A nanobody interface with a transglycosylase SLT domain protein

The target is a transglycosylase SLT domain-containing protein from Gammaproteobacteria, and the sequence used here may represent a single domain of it. The site is mostly helical, with contributions from adjoining loops, and mixes tyrosines and aliphatic side chains with charged residues. All structures and effects on binding described here are computed predictions, which may be reasonable but have not been measured.

Target sequence: MKGVAFGISLSLIPLSSMAADCFDMAGRDYKIDPDLLRAISWQESRFKIDAIGRNPVTGYGSGLMQIDSQHFNELSRYGIKPDHLLSDACLNIYTGAYYLAQA

Starting nanobody (VHH) sequence: QVQLQESGGGLVQPGGSLRLSCAASGSIFRIYRMGWYRQAPGKQREQVATITIFGETNYADSVKGRFTISRDNAKNTVYLQMNSLKPEDTAVYYCNAEGPEYRPDTDDSWGQGTQVTVSS

Folding the sequences together gives this model.
């Protein structure tokens, strides 16, 4: 678990309440283990914020969690544009957790 | 940077209703989670209700069925509809926002608070 566990370890920092990262925030809100979200991001994009991945059924995946382009119409109703998913790591992770929780 | 302004507090009799509002400045899509918290005298601040950018809600057990959080992205505003108010709901109510500028190495953005007093 070197890639996930080798990331910044916030458990060694005594600042407990406000030190959470984007994976921890999304995991808290969607009741998903943040380490699962980290593992998915590694698997999908190797932690590349601007990754584009081909999806032969739906078009392409965007960013850290490879948000599928089939979701873009729904996301636009919340004010989220596709290029936000490539430039805003936290938005991408939060969006990935949102869709993962629906399954 | 988000700035938060609460309004709608006041004095109300038990069983009454109030509607709190919290206007947020800045882009709403960068505020992933907004919430209402409250602090009664001599008690720690507690979470009352939260809502995500996708409209998903969470409530403290003590307010479920009585309080409703909602969000109007076009107005950059979050609301707390409080029905069937009880004396134990008396507190200062604070609005909070979380987003990318409130990552682990930063503090959350908080409003100034609005007093809600429920007295018989």
């Amino acid at each position: 678990m070197k890639g996930v566990a080798f990331g910044i370890s916030l458990s060694l920092i005594p600042l407990s309440s406000m030190a959470a990262d984007c994976f921890d925030m999304a995991g808290r809100d969607y009741k998903i283990d943040p380490d699962l979200l980290r593992a998915i991001s590694w698997q999908e994009s190797r932690f590349k914020i601007d990754a584009i991945g081909r999806n032969p059924v739906t078009g392409y995946g965007s960013g850290l969690m490879q948000i599928d382009s089939q979701h873009f119409n729904e996301l636009s109703r919340y004010g989220i544009k596709p290029d936000h998913l490539l430039s805003d790591a936290c938005l991408n992770i939060y969006t990935g957790a949102y869709y993962l929780a629906q399954a | 940077q988000v700035q938060l302004q609460e309004s709608g507090g006041g004095l109300v009799q038990p069983g009454g209703s109030l509607r709190l509002s919290c206007a947020a400045s800045g882009s709403i899509f960068r505020i992933y989670r907004m919430g209402w918290y409250r602090q009664a005298p001599g008690k720690q601040r507690e979470q009352v209700a939260t809502i995500t950018i996708f409209g998903e809600t969470n409530y403290a057990d003590s307010v479920k069925g009585r309080f409703t959080i909602s969000r109007d992205n076009a107005k950059n505003t979050v609301y707390l509809q409080m029905n069937s108010l009880k004396p134990e709901d008396t507190a200062v109510y604070y609005c909070n926002a979380e987003g990318p500028e409130y990552r682990p190495d930063t503090d959350d953005s908080w409003g100034q608070g609005t007093q809600v007093t429920v007295s018989s």

Numbering runs sequentially along each chain and follows no antibody scheme. In the starting binder, Tyr32 of CDR1 lies against target Met25, Cys90, Leu91 and Tyr94, while Phe54 of CDR2 sits among target Leu75, Tyr78, Ile80, Tyr94, Thr95 and Tyr98. Binder Arg30, Arg33 and Glu98 form salt bridges with target Asp88, Asp29 and Arg28, respectively. A script chooses the mutations, all in the binder. Each variant is built from and compared with the reference, the best design so far.

The variant p.Arg33Tyr/p.Asn58His/p.Asp107Ser is expected to hurt binding severely. It cannot be placed reliably on the target, so its contacts are unknown. Tyrosine cannot reproduce the salt bridge between binder Arg33 and target Asp29, whereas binder Asn58 and Asp107 have no stable contacts to lose. The bridge is a plausible cause, but the mutations cannot be separated.

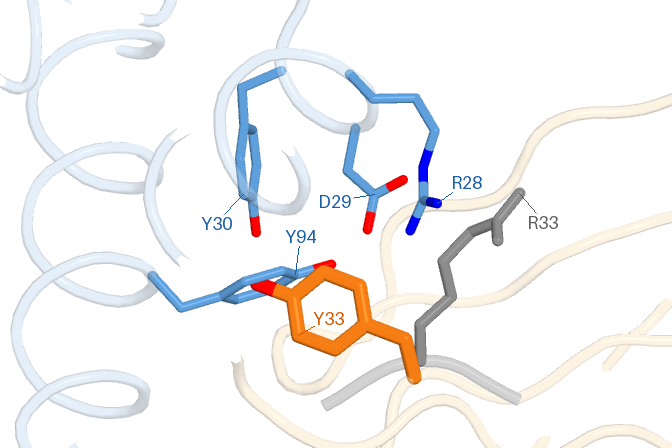
The p.Arg33Tyr mutation is overlaid on the reference pose, with the old side chain gray, the new one orange, and target Arg28, Asp29, Tyr30 and Tyr94 blue. These views use one predicted model apiece and draw its polar contacts as dashes; some don't hold up in repeat predictions, and the text doesn't count them.

On its own, p.Asp107Tyr is also expected to hurt greatly. This CDR3 aspartate makes no lasting contact with the target, yet its replacement leaves the binding orientation uncertain. The contacts do not explain the result, which cautions against blaming position 33 alone for the preceding one.

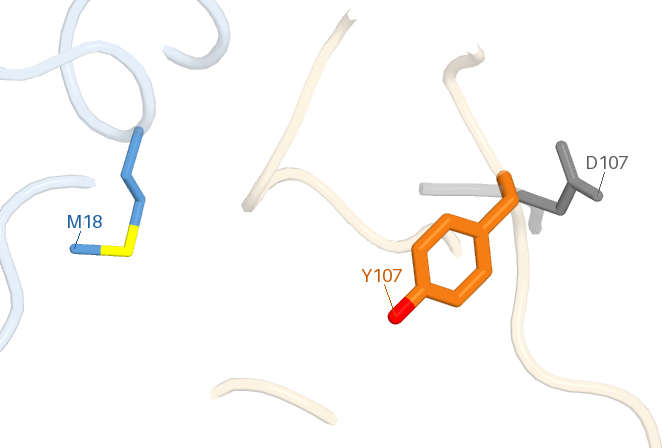
The p.Asp107Tyr mutation is shown with target Met18.

For p.Arg103Lys, little change is expected. In CDR3, Arg103 only grazes target Met18, Cys22 and Cys90, and lysine keeps the charge without settling against any target residue. Binder Glu56 also loses its packing against target Tyr98. These contacts appear to contribute little, and the mutation is not retained.

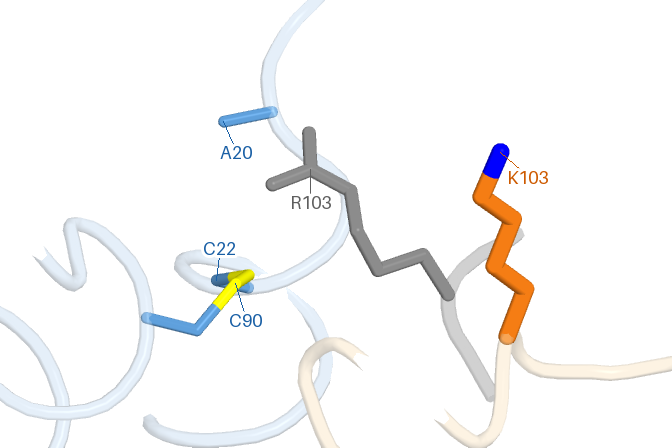
The p.Arg103Lys mutation is shown with target Ala20, Cys22 and Cys90.

The CDR1 mutation p.Phe29Asp is expected to hurt substantially. Binder Phe29 lightly brushes target Tyr78, Gly79 and His84, and the aspartate variant has no dependable placement. A negative charge may be poorly tolerated at this edge of the site, or it may disturb the binder's own loop.

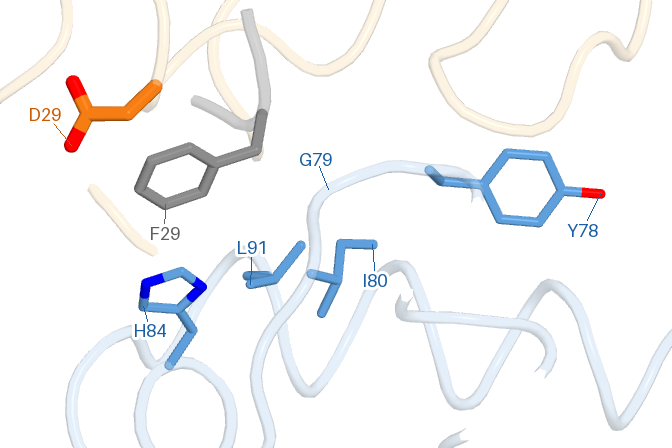
The p.Phe29Asp mutation is overlaid on the reference pose beside target Tyr78, Gly79, Ile80, His84 and Leu91.

With p.Pro104Arg, predicted binding is essentially unchanged. Neither proline nor arginine engages the target consistently from this CDR3 position, so the added charge finds no partner there.

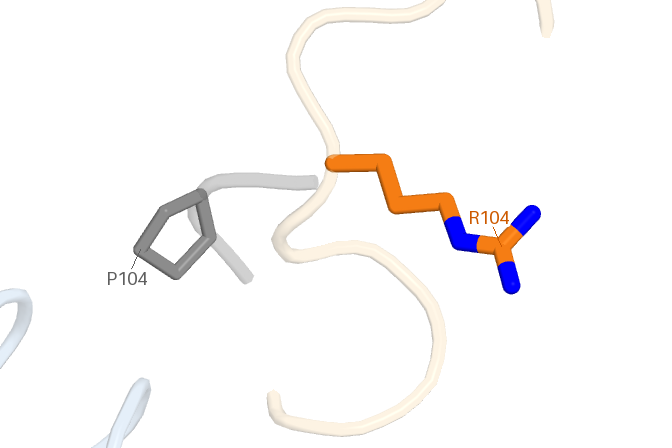
The p.Pro104Arg mutation is shown with the reference binder superimposed on the variant's pose.

At the same position, p.Pro104Val is expected to be neutral. Valine likewise makes no persistent contact. The salt bridge from binder Arg30 to target Asp88 disappears without evident cost, suggesting that it is dispensable. The starting design remains the reference.

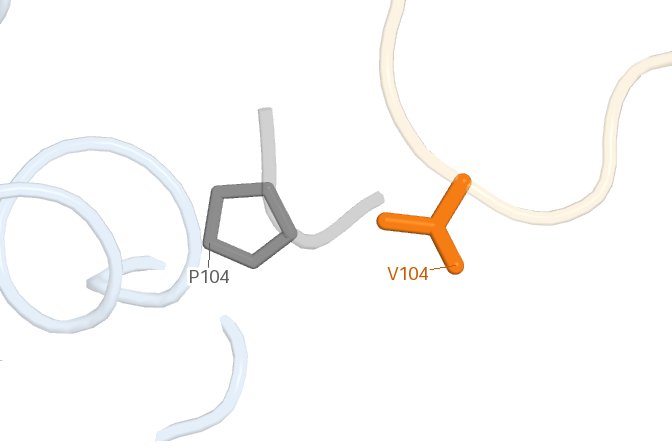
The p.Pro104Val mutation is shown with the reference binder superimposed on the variant's pose.

In CDR2, p.Glu56Asp is expected to help. The shorter acid keeps its hydrogen bond and packing with target Tyr30 but no longer reaches target Tyr98, and binder Thr52 now also rests against target Tyr30. The salt bridges from binder Arg30 to target Asp88 and from binder Glu98 to target Arg28 are lost. A closer fit around target Tyr30 may outweigh them, since exposed ion pairs often add little in water. This variant becomes the reference.

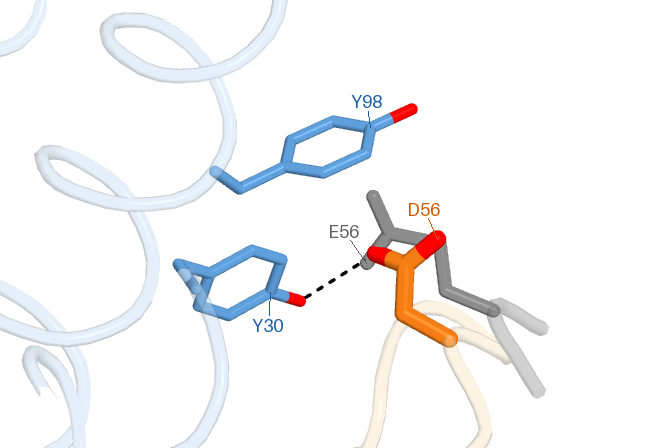
The p.Glu56Asp mutation is shown with target Tyr30 and Tyr98.

Applied to this reference, p.Asp107Tyr is again expected to hurt severely. Neither side chain holds a contact with the target, but the binder shifts, and its Glu98 regains the bridge to target Arg28. Asp107 may support the conformation of CDR3, although the contacts cannot establish this.

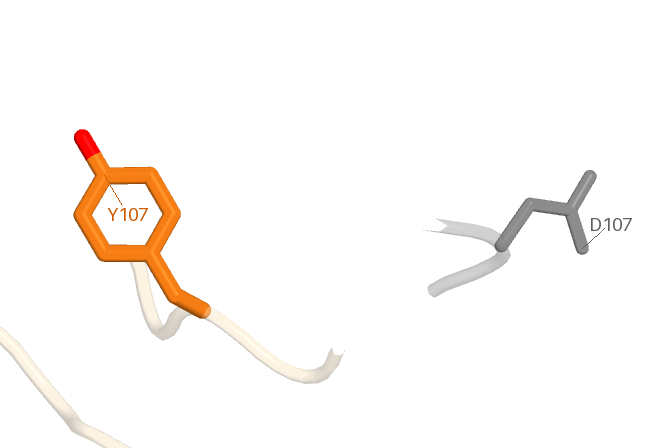
The p.Asp107Tyr mutation is shown with the reference binder superimposed on the variant's pose.

The combination p.Phe29Asn/p.Arg30Tyr/p.Asp56Tyr is expected to help. Binder Asn29 gives up the contact that phenylalanine makes with target His84. Where Arg30 only skims target Asp88, the binder's new Tyr30 lies against target Ile80, His84 and Leu91 and hydrogen bonds to His84 and the Lys81 backbone. Binder Tyr56 loses the hydrogen bond to the target's Tyr30 but covers both that residue and Asp29. Binder Arg33 also gains packing against target Arg28, and binder Glu98 recovers its bridge to that arginine while approaching the like charge of target Asp29.

Broader aromatic contact plausibly accounts for the gain, though no single mutation can be credited. All three are carried forward in the new reference.

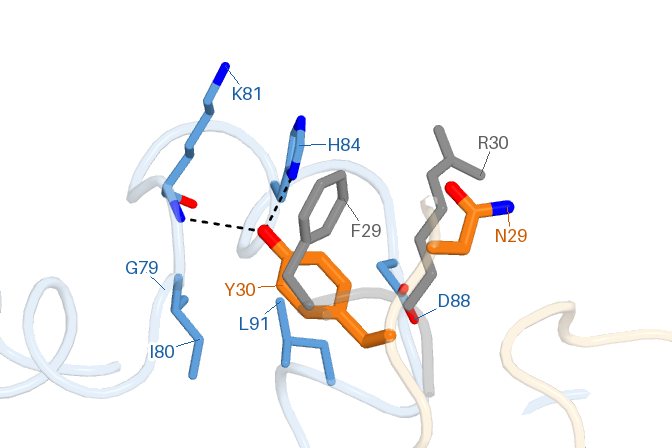
The p.Arg30Tyr and p.Phe29Asn mutations are shown with target Gly79, Ile80, Lys81, His84, Asp88 and Leu91.

Together, p.Arg33Gly/p.Tyr102Ile/p.Pro104Asp are expected to hurt greatly. Glycine removes the packing of binder Arg33 against target Arg28 and Asp29, along with the bridge to Asp29. The binder adopts a different orientation, in which Gly33 just reaches target Tyr78. Binder positions 102 and 104 have no stable contacts before or after, so loss of the arginine is the likeliest cause, although it is not isolated.

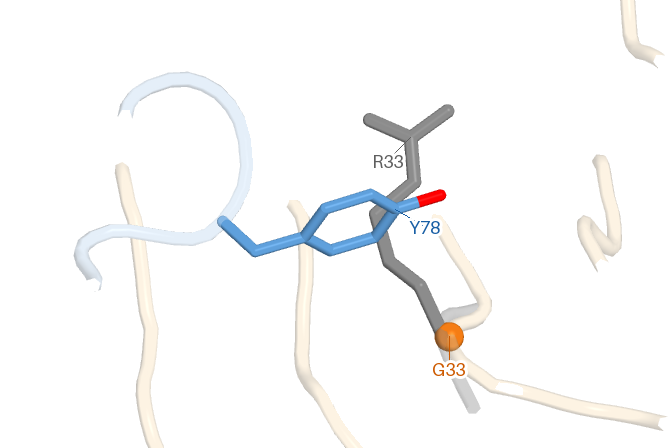
The p.Arg33Gly mutation is shown with target Tyr78, with the reference binder superimposed on the variant's pose.

The variant p.Tyr30Leu/p.Ile53Ser/p.Glu98Asn is expected to hurt by a wide margin. Binder Leu30 keeps only the packing against target His84. Ser53 exchanges isoleucine's contact with target Ile80 for a glancing one with Tyr78, and Asn98 loses the bridge to target Arg28 and most of the contact with Met25. The binder shifts, and its Arg33 no longer rests against target Arg28. With contacts thinning in every CDR, the cost may well be shared.

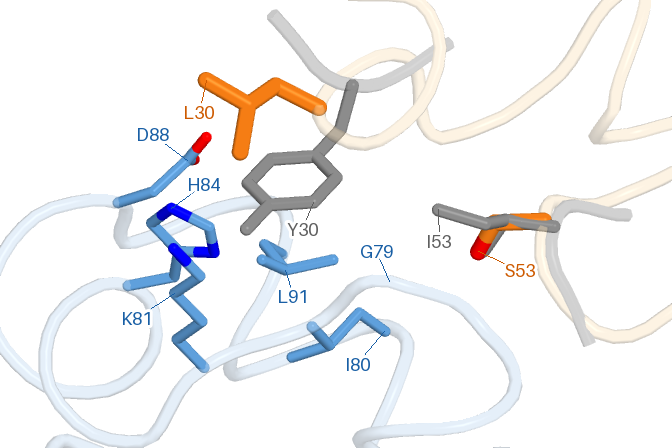
The p.Tyr30Leu and p.Ile53Ser mutations are shown with target Gly79, Ile80, Lys81, His84, Asp88 and Leu91.

Removing a hydroxyl through p.Tyr30Phe is expected to help. The binder's ring stays against target Ile80, His84 and Leu91 and adds Gly79, while the hydrogen bonds to target Lys81 and His84 disappear. Binder Glu98 also ceases to crowd target Asp29. This patch seems to reward the ring itself, perhaps because the hydroxyl's bonds do not repay the cost of removing it from water. The Phe30 variant becomes the reference.

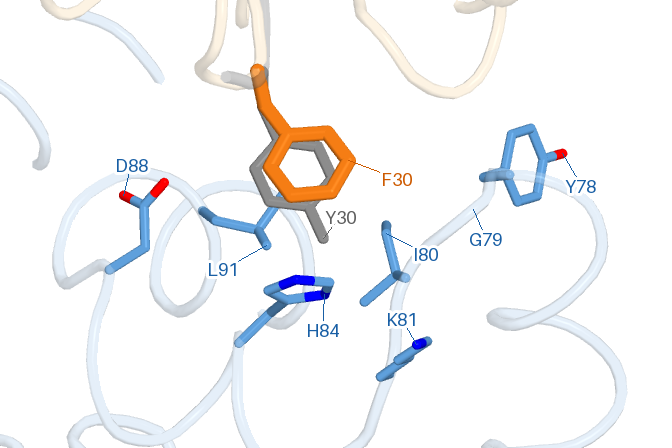
The p.Tyr30Phe mutation is shown with target Tyr78, Gly79, Ile80, Lys81, His84, Asp88 and Leu91.

At the same site, p.Phe30Ser is expected to hurt severely. No reliable arrangement of the complex emerges. Serine is small and polar, and its likely failure to cover target Gly79, Ile80, His84 and Leu91 fits a preference for a large nonpolar surface here.

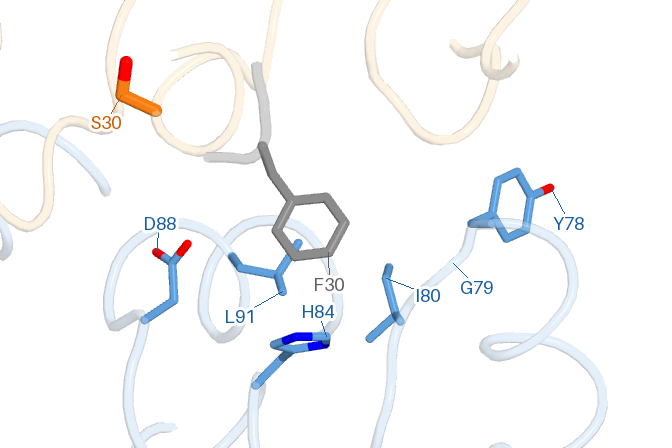
The p.Phe30Ser mutation is overlaid on the reference pose beside target Tyr78, Gly79, Ile80, His84, Asp88 and Leu91.

Further along CDR1, p.Tyr32Arg is expected to hurt greatly. In the reference, binder Tyr32 touches and hydrogen bonds to target Asp88 while lying against Cys90, Leu91 and Tyr94. Arginine keeps the latter contacts but loses Asp88, despite its complementary charge. Binder Glu98 gains a hydrogen bond to target Tyr94 but again nears the like-charged Asp29. Opposite charge apparently cannot substitute for a rigid ring that holds a hydrogen bond donor in position.

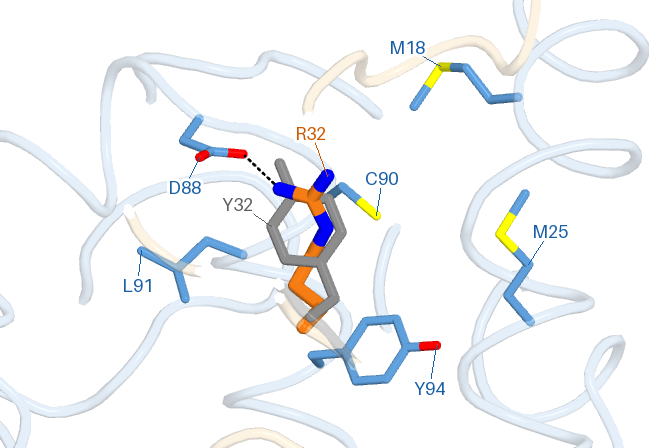
The p.Tyr32Arg mutation is shown with target Met18, Met25, Asp88, Cys90, Leu91 and Tyr94.

The CDR2 mutation p.Tyr56Leu is expected to hurt substantially. Leucine still meets target Tyr30 but not Asp29, and binder Asn58 loses its hydrogen bond to the Asp29 backbone. Elsewhere, binder Tyr32 trades packing against target Asp88 for a hydrogen bond to the Leu91 backbone, binder Tyr102 reaches target Met25, and binder Glu98 approaches target Asp29. Because glutamate and aspartate are also accommodated at position 56 in earlier references, this partly polar surface may suit a side chain with a polar group better than a purely aliphatic one.

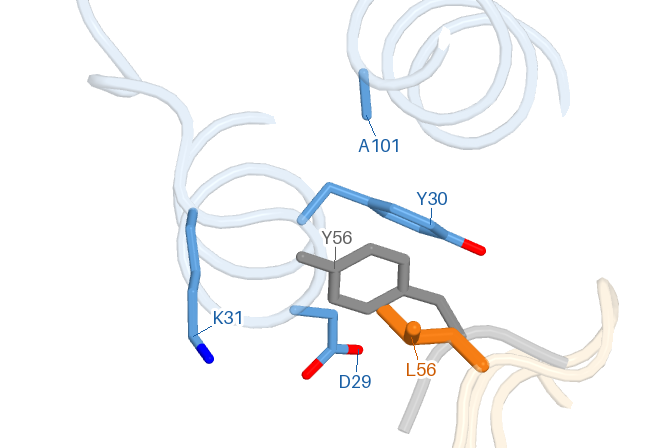
The p.Tyr56Leu mutation is shown with target Asp29, Tyr30, Lys31 and Ala101.

Removing a hydroxyl through p.Tyr32Phe is expected to hurt severely. The binder can no longer be positioned with confidence. Phenylalanine preserves the ring but cannot donate a hydrogen bond to target Asp88, which suggests that this bond matters. The same chemical change thus has opposite predicted effects at binder positions 30 and 32.

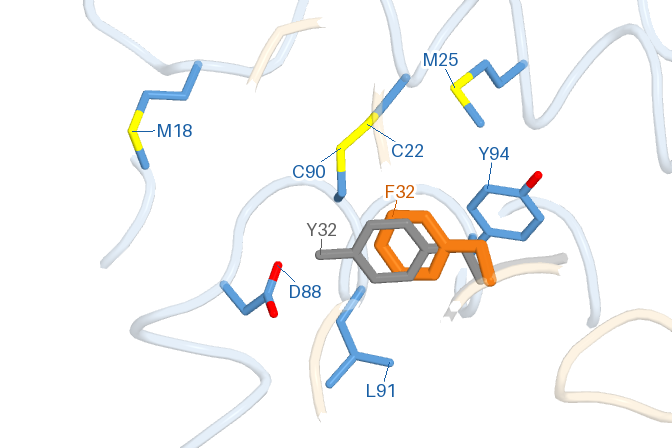
The p.Tyr32Phe mutation is shown with target Met18, Cys22, Met25, Asp88, Cys90, Leu91 and Tyr94.

Introducing a flexible side chain with p.Tyr32Met is expected to hurt greatly as well. The binding orientation is again unresolved. Methionine could in principle offer nonpolar contact to target Cys90, Leu91 and Tyr94, but it lacks both the ring and the hydroxyl that reaches Asp88. The reference keeps Tyr32.

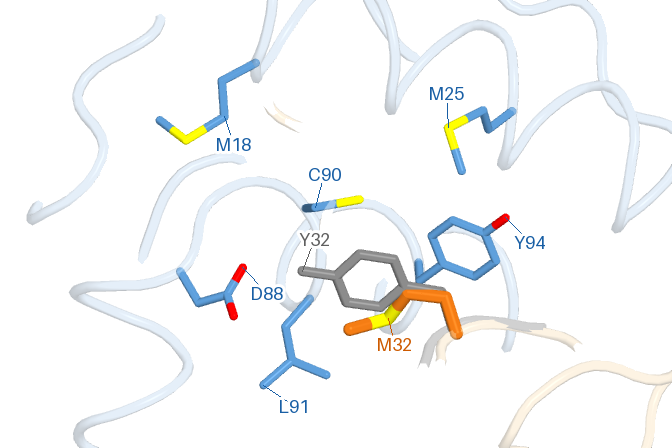
The p.Tyr32Met mutation is shown with target Met18, Met25, Asp88, Cys90, Leu91 and Tyr94.

The best design overall is therefore the Phe30 reference, which differs from the start by p.Phe29Asn/p.Arg30Phe/p.Glu56Tyr. Together these mutations are expected to help binding greatly, and the interface is predicted with confidence.

Final nanobody sequence: QVQLQESGGGLVQPGGSLRLSCAASGSINFIYRMGWYRQAPGKQREQVATITIFGYTNYADSVKGRFTISRDNAKNTVYLQMNSLKPEDTAVYYCNAEGPEYRPDTDDSWGQGTQVTVSS

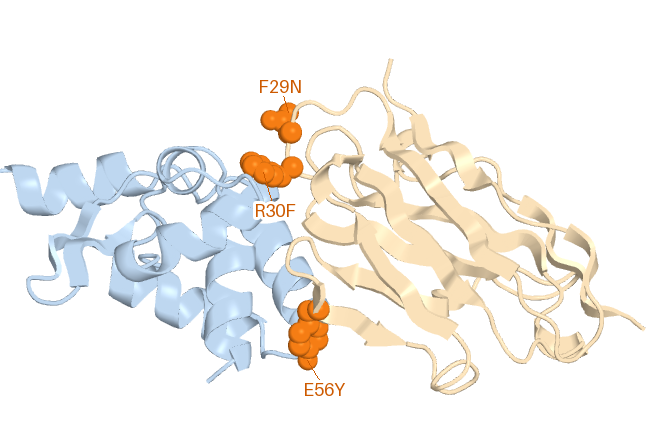
The whole final complex is shown with the target pale blue, the binder pale orange, and the side chains that differ from the start as orange spheres.

Against this target, the predictions favor an interface carried by aromatic residues of CDR1 and CDR2. Binder position 30 does best with phenylalanine against target Gly79, Ile80, His84 and Leu91. Position 32 calls for tyrosine, with its ring against target Cys90, Leu91 and Tyr94 and a hydrogen bond to Asp88. Position 56 favors tyrosine over leucine beside target Asp29 and Tyr30. Binder Phe54 occupies the largely hydrophobic patch around target Leu75, Tyr78, Ile80 and Tyr94 in both the starting and final designs, although no variant tests it.

Polar contacts complete the modelled interface. Binder Arg33 and Glu98 pair with target Asp29 and Arg28, binder Thr52 hydrogen bonds to target Tyr30, and binder Asn58 bonds to target Lys31 and the Asp29 backbone, but none of these positions is mutated alone. Binder positions 103 and 104 tolerate the single mutations tried without benefit. The predictions argue against aspartate at binder position 29, serine at 30, leucine at 56 and any of the tested replacements for Tyr32. They also disfavor tyrosine in place of Asp107, even though that binder residue has no stable contact with the target.